# Substitutions in a minibinder against a helix-turn-helix domain protein

The target is a helix-turn-helix domain protein from unclassified Syntrophorhabdus.

Target sequence: MKEVKIDYKRIPNCLRKCRKIAGYSQKQVALLLGIENAGMISRWENGSCFPSPVNIFRLAAVYHTMADALYIDLLRAVRREIQARRNQLEARRELVPE

Starting minibinder: DDLDRFFERQVRQAPGAEDLFDRFMDLLLIFIVMAKFLYEQSREAGDDDERRELERELRDTQRFIIRLIAFFATVMAERSRES

Folding the sequences together gives this model.
């Protein structure tokens, strides 16, 4: 029915939540990762960009969690988009096997 | 620096083959979305230096995806030999 689209200007994520649960400030995370600019942590959390794949795993280690947990909201958004697309195609009989 | 170490941690934290597969597919999806994001940003880049940097990040992400798939295939092969 309703189509859900990923807004690449605001990437859904759980980074801020995971950081706060782990008890770190943005400055502390930047220090732990060897990143000079704590503003990069803020940009990742706001969904303006992605960390590199290596930094995603490093964040998971710092927060004592799994890499996929950091982006569970993104996964949920993608699943909703796929399900909405599947429903659309099924309504047009383009996906259902005959 | 050591992608094998990061991937091995994912395997150790998965309780069984089905959970490992689901977790791998979730990771793969995240990085595919990341690659799509980088590609679209490179097409909208305002100058050549920005575009080249985004294209480099895209290639690095694509190589990472390939290594993730290869690692997962190895792990699944090892687990099927347990039976």
């Amino acid at each position: 029915m309703k189509e859900v689209k990923i807004d690449y200007k605001r990437i859904p994520n759980c980074l801020r939540k995971c950081r706060k649960i782990a008890g770190y400030s943005q400055k502390q995370v930047a220090l732990l990762l060897g990143i000079e600019n704590a503003g990069m942590i803020s940009r990742w959390e706001n969904g303006s960009c992605f960390p590199s794949p290596v930094n995603i795993f490093r964040l998971a280690a710092v927060y004592h969690t799994m890499a996929d947990a950091l982006y569970i909201d993104l996964l949920r958004a993608v699943r909703r988009e796929i399900q909405a697309r599947r429903n659309q195609l099924e309504a047009r009989r383009e996906l259902v096997p005959e | 620096d050591d992608l094998d170490r990061f991937f091995e941690r994912q395997v150790r934290q998965a309780p069984g083959a089905e959970d490992l597969f689901d977790r791998f597919m979730d990771l793969l999806l995240i990085f595919i979305v990341m690659a799509k994001f980088l590609y679209e940003q490179s097409r909208e880049a305002g100058d050549d230096d920005e575009r080249r940097e985004l294209e480099r990040e895209l290639r690095d992400t694509q190589r990472f995806i390939i290594r993730l798939i290869a690692f997962f295939a190895t792990v699944m092969a090892e687990r099927s030999r347990e039976s």

All structures and binding effects described here come from computation rather than measurement.

## 1. L27→E

L27, in the binder's second helix, rests against target A67 and D68. With glutamate there, predicted affinity falls sharply. The variant yields no reliable bound model. A carboxylate would probably be partly buried beside the target's own acidic D68, paying for both desolvation and repulsion. The starting sequence remains the working design.

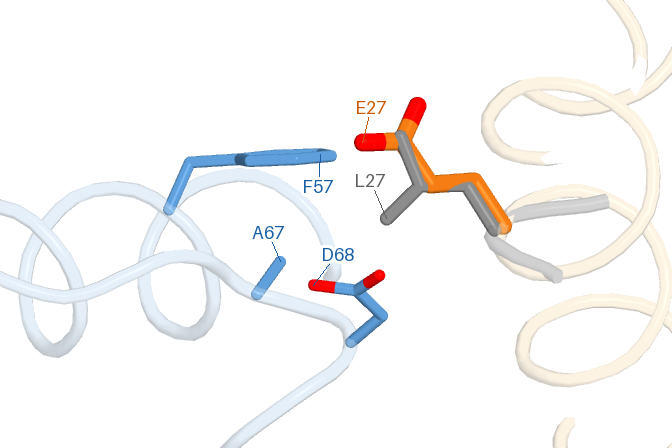
L27→E near target F57, A67 and D68, with the old side chain gray, the new one orange and target residues blue. Each close-up shows one of several predicted models, with close polar atoms joined by dashes; the discussion ignores those that don't recur across predictions.

## 2. L27→A/K36→R

L27 again gives up its place against target A67 and D68, while K36, farther along helix 2, lies on target Y8. This variant scores far below the working design and cannot be placed with confidence. Since alanine is uncharged, lost hydrophobic bulk may be enough to spoil position 27, although the pair does not isolate it.

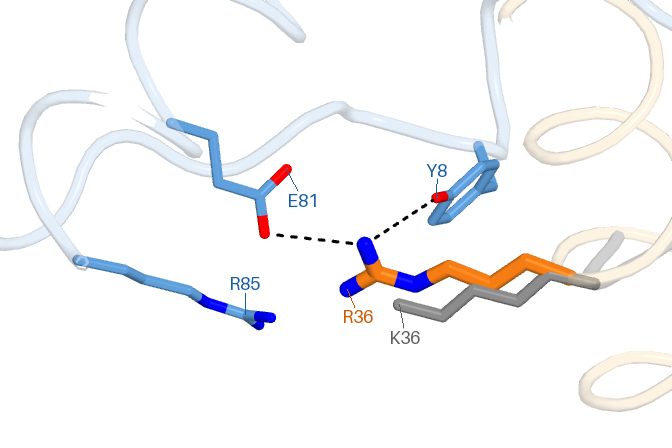
K36→R with target Y8, E81 and R85.

## 3. Q10→Y

Q10, in helix 1, contacts target F57. Predicted affinity rises with tyrosine, and the substitution enters the working design. Y10 keeps F57, reaches target M66, and hydrogen-bonds to D68 and the backbone of A67. A ring with a polar tip plausibly suits this spot, where hydrophobic side chains border exposed polar groups.

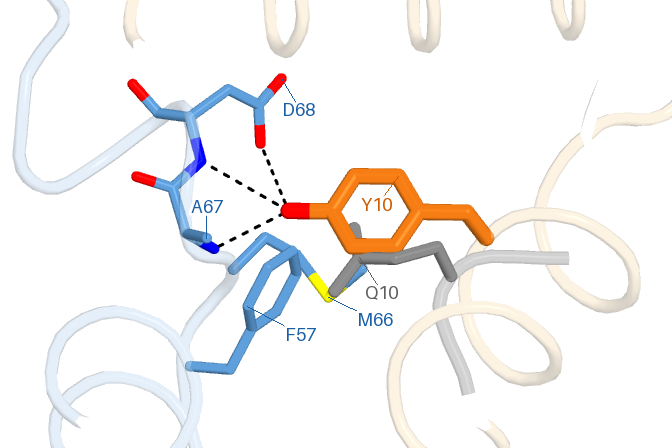
Q10→Y with target F57, M66, A67 and D68.

## 4. M34→L

M34, in helix 2, sits against target F50 and P53. The leucine variant is inferior by the score, so methionine stays. L34 touches the same residues, leaving the loss unexplained by contacts. Perhaps the flexible, unbranched methionine fits this surface more closely.

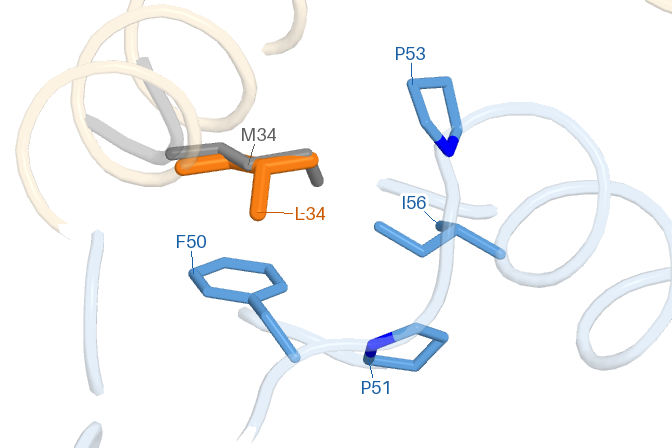
M34→L with target F50, P51, P53 and I56.

## 5. Y10→L/R23→N

Y10 covers target F57 and M66 and bonds to A67 and D68; R23, in helix 2, only grazes M66 in the current model. The predicted effect is strongly negative, and both substitutions are dropped. L10 merely brushes M66, and N23 hardly reaches D68. Losing the tyrosine's interactions may contribute, as may removing a positive charge near D68.

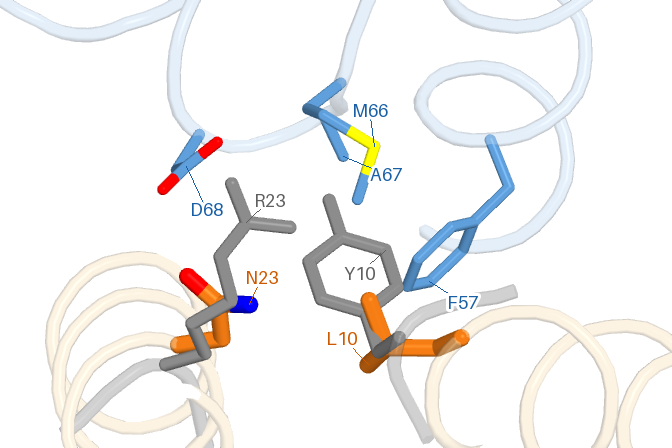
Y10→L/R23→N with target F57, M66, A67 and D68.

## 6. F6→Y/F64→Q

F6, in helix 1, lies against target F57 and R58, and F64, in helix 3, meets P53 and F57. The variant scores below the working design. Y6 retains only F57 and Q64 only P53, while binder M34 picks up target I56. Both substitutions add polarity around a hydrophobic patch, and either could be responsible.

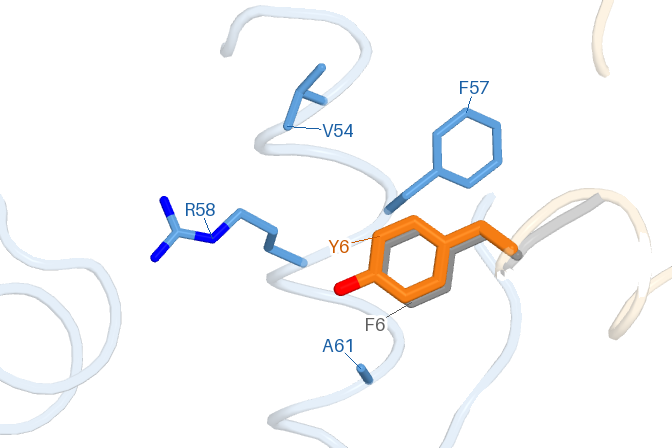
F6→Y with target V54, F57, R58 and A61.

## 7. F31→L/F64→V

F31, in helix 2, and F64 both touch target P53 and F57. Predicted affinity is essentially unchanged, and the phenylalanines stay. The smaller residues hold P53 but let go of F57, and binder M34 again reaches target I56. Apparently neither ring is indispensable when the replacements are hydrophobic.

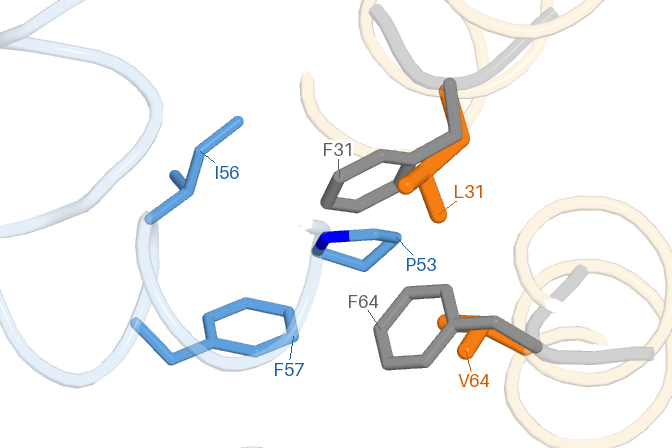
F31→L/F64→V with target P53, I56 and F57.

## 8. K36→R

The lysine lying on target Y8 is now replaced on its own. The variant scores level with the working design and is not adopted. R36 only skims Y8, so that contact seems to matter little. This also points to L27→A as the likely source of the loss in variant 2.

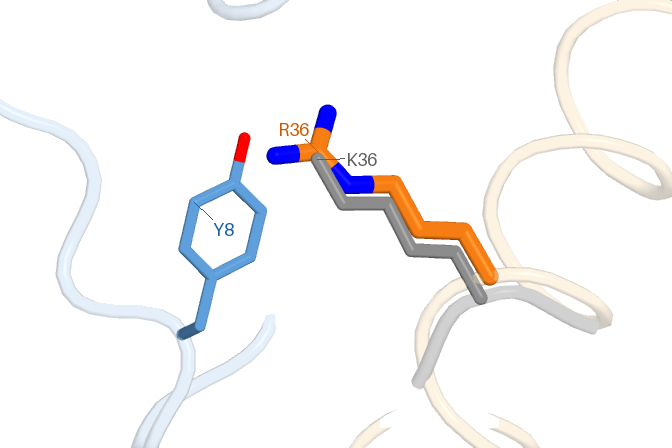
K36→R beside target Y8.

## 9. Y10→K

Lysine replaces the tyrosine that spans target F57, M66, A67 and D68. Predicted affinity falls, so Y10 remains. K10 makes no persistent contact with the target, even with D68 available as a partner. The flexible, charged chain probably prefers solvent to this partly hydrophobic site.

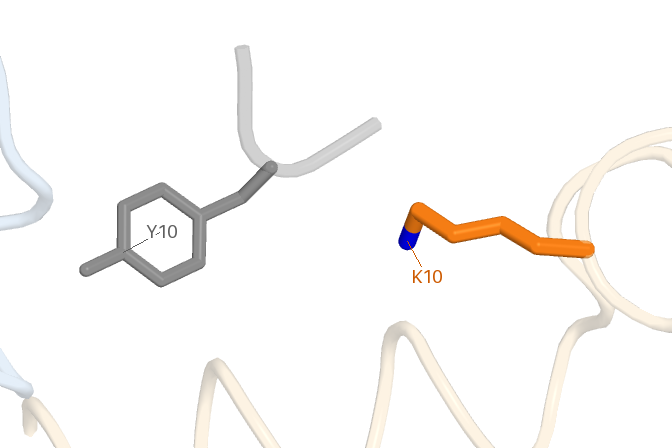
Y10→K, with the old binder superposed on the new pose and no target residue near enough to draw.

## 10. F31→V

F31 sits against target P53 and F57. Valine here is inferior by the score and is discarded. V31 loses F57 and scarcely reaches P53, although binder M34 gains target S52 and I56. Leucine was tolerated in variant 7, alongside F64→V, so valine may simply be too short; its β-branching is also less favorable in a helix.

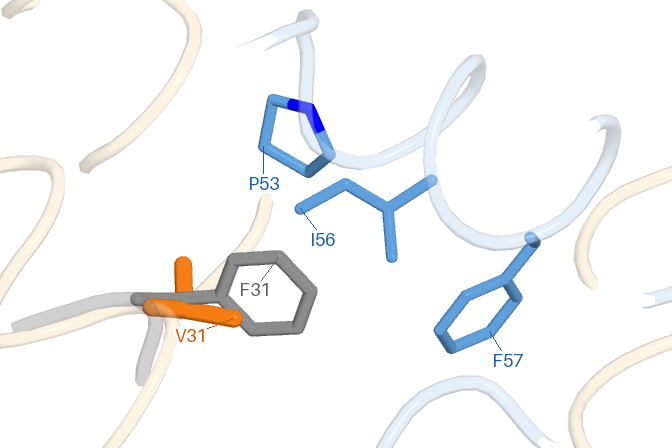
F31→V with target P53, I56 and F57.

## 11. Y10→N

Asparagine takes the place of Y10, with its contacts to target F57 and M66 and its bonds to A67 and D68. The predicted effect is about neutral, and tyrosine is kept. N10 touches only F57, but its neighbors shift: binder V11 takes over from F7 on F57, and A14 meets target M66. This repacking may compensate, which cautions against treating the tyrosine's hydrogen bonds as essential.

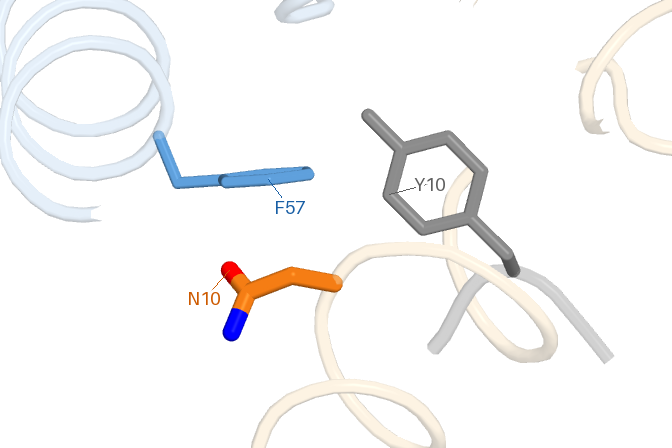
Y10→N beside target F57, with the old binder superposed on the new pose.

## 12. L29→P/V33→L

Both positions are in helix 2, L29 against target L75 and V78, and V33 against Y8 and L74. Predicted affinity drops steeply, and no dependable complex emerges. Proline lacks the amide hydrogen a helix needs and is the obvious suspect, though the larger L33 might also crowd the interface. Neither is retained.

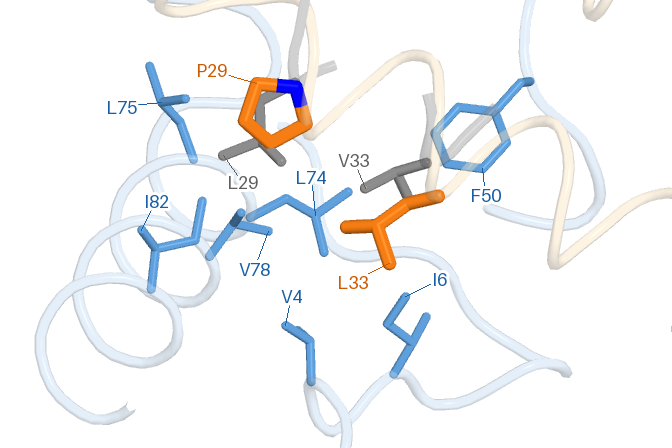
L29→P/V33→L with target residues including F50, L74, L75 and V78.

## 13. D2→E/L29→T

D2, at the start of helix 1, has no lasting target contact, while L29 touches target L75 and V78. The pair scores above the working design and is carried forward. E2 forms a salt bridge with target R58, presumably thanks to its extra methylene, and T29 preserves the leucine's contacts. The bridge is an attractive explanation, but neither substitution is tested alone.

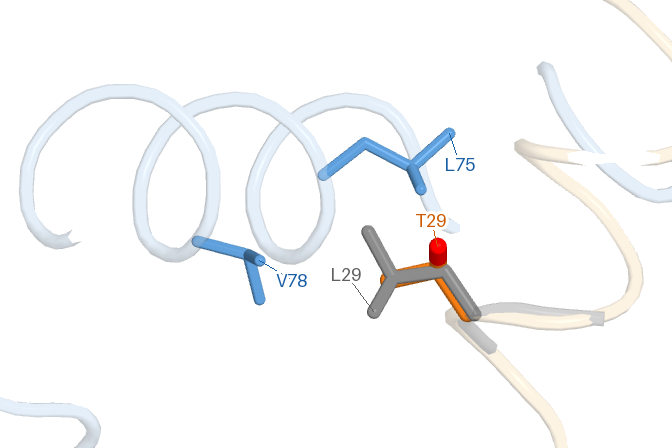
L29→T with target L75 and V78.

## 14. F6→L

F6 rests on target F57 and R58. Leucine is superior by the score and joins the working design. L6 keeps both partners, and the differences appear nearby. Binder R9 gains target A61, and Y10 settles against D68 with a hydrogen bond that the preceding model lacked, giving up its bond to the A67 backbone. Binder L3 leaves target V54. The smaller side chain may let helix 1 seat more comfortably.

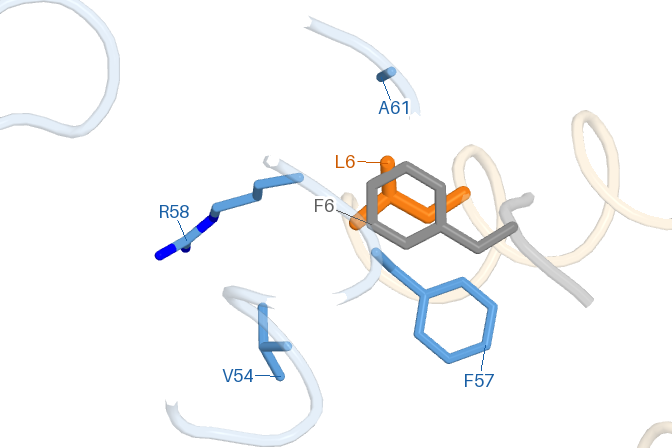
F6→L with target V54, F57, R58 and A61.

## 15. Y10→Q/D26→N

Y10 now contacts target F57, M66, A67 and D68. D26, in helix 2, touches target L75 and forms a salt bridge with R79, but lies close to the like-charged D68. The predicted effect is negative, so the working design stands.

Q10 loses D68 but bonds to the target backbone at T65 and A67, and N26 bonds to D68 and R79. Binder L3 and F31 gain contacts, while R9 loses target A61 and T65, and F64 loses V54. The new hydrogen bonds may not repay the missing ring or salt bridge.

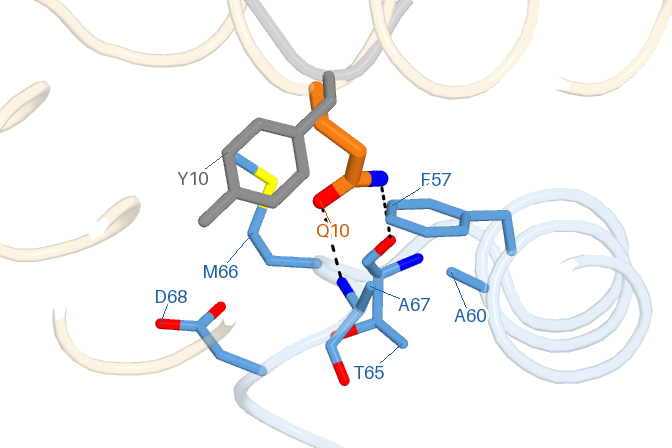
Y10→Q with target residues including F57, T65, M66, A67 and D68.

## 16. F7→M/D26→N

F7, in helix 1, touches target F57, and D26 pairs with R79 beside L75 and D68. Again predicted affinity falls, and neither substitution is kept. M7 holds F57, and N26 bonds to D68 and R79 as before. Binder L3 and F31 gain the same contacts, R9 loses the same ones, and Q13 leaves target M66. D26→N is common to both losses, suggesting that the salt bridge outweighs the nearby repulsion, although it is never isolated.

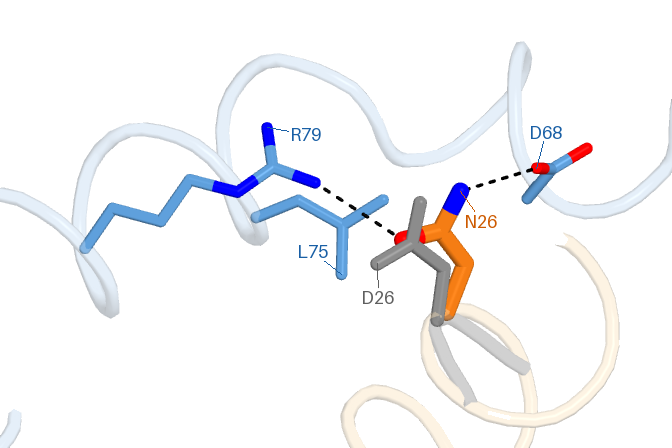
D26→N with target D68, L75 and R79.

## 17. R9→E

R9, in helix 1, lies against target A61 and hydrogen-bonds to the T65 backbone. Reversing the charge leaves predicted affinity about the same, and arginine stays. E9 has no stable target contact, and binder L6 loses target R58, so these interactions probably contribute little.

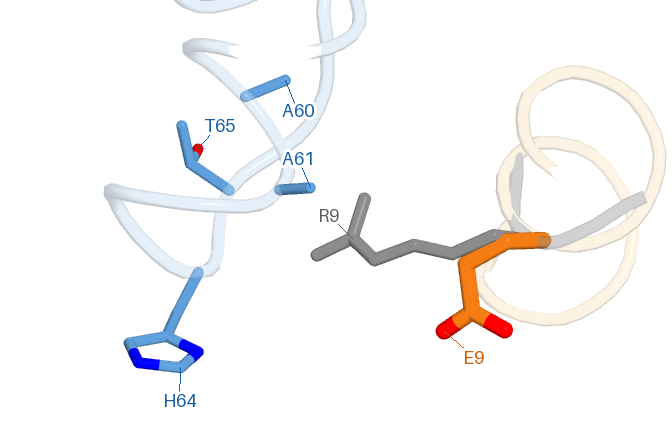
R9→E with target A60, A61, H64 and T65.

## The resulting design

The best design is variant 14, carrying D2→E/F6→L/Q10→Y/L29→T. It scores far above the starting sequence, and its interface is confidently modelled.

Final sequence: DELDRLFERYVRQAPGAEDLFDRFMDLLTIFIVMAKFLYEQSREAGDDDERRELERELRDTQRFIIRLIAFFATVMAERSRES

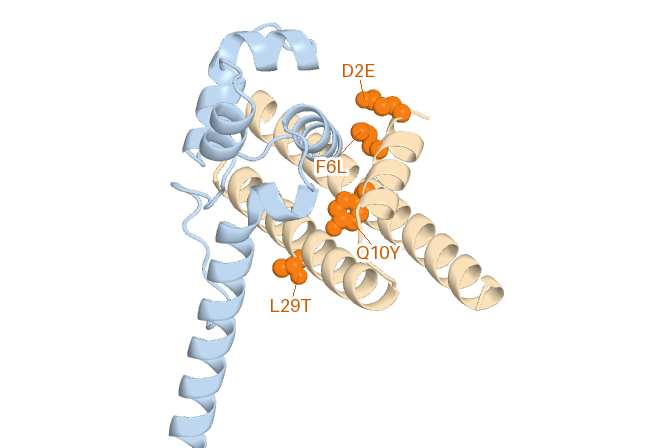
The whole final complex, with the target pale blue, the binder pale orange and side chains that differ from the start as orange spheres.

## What this target wants from a binder

The predictions favor hydrophobic coverage of target F57, P53 and F50, supplied by binder L6, F7, L27, F31, M34 and F64. Position 27 appears the most sensitive, wanting leucine's bulk against target F57, A67 and D68. Leucine is preferred to phenylalanine at 6, and methionine to leucine at 34. Position 31 seems to need at least a leucine-sized side chain. Binder I30 and F37 extend the interface toward target Y71 and Y8, but their requirements are untested.

Where the surface turns polar, the predictions favor tyrosine at binder position 10, with asparagine roughly equivalent. They also support acidic residues facing the target's arginines, E2 at R58 and D26 at R79, although that evidence comes from paired substitutions, as does the tolerance of threonine at 29. Positions 9 and 36 accept the changes tried.

The choices to avoid are glutamate and probably alanine at 27, lysine at 10, valine at 31 and, most likely, proline within helix 2. Extra hydrogen bonds alone do not guarantee higher predicted affinity.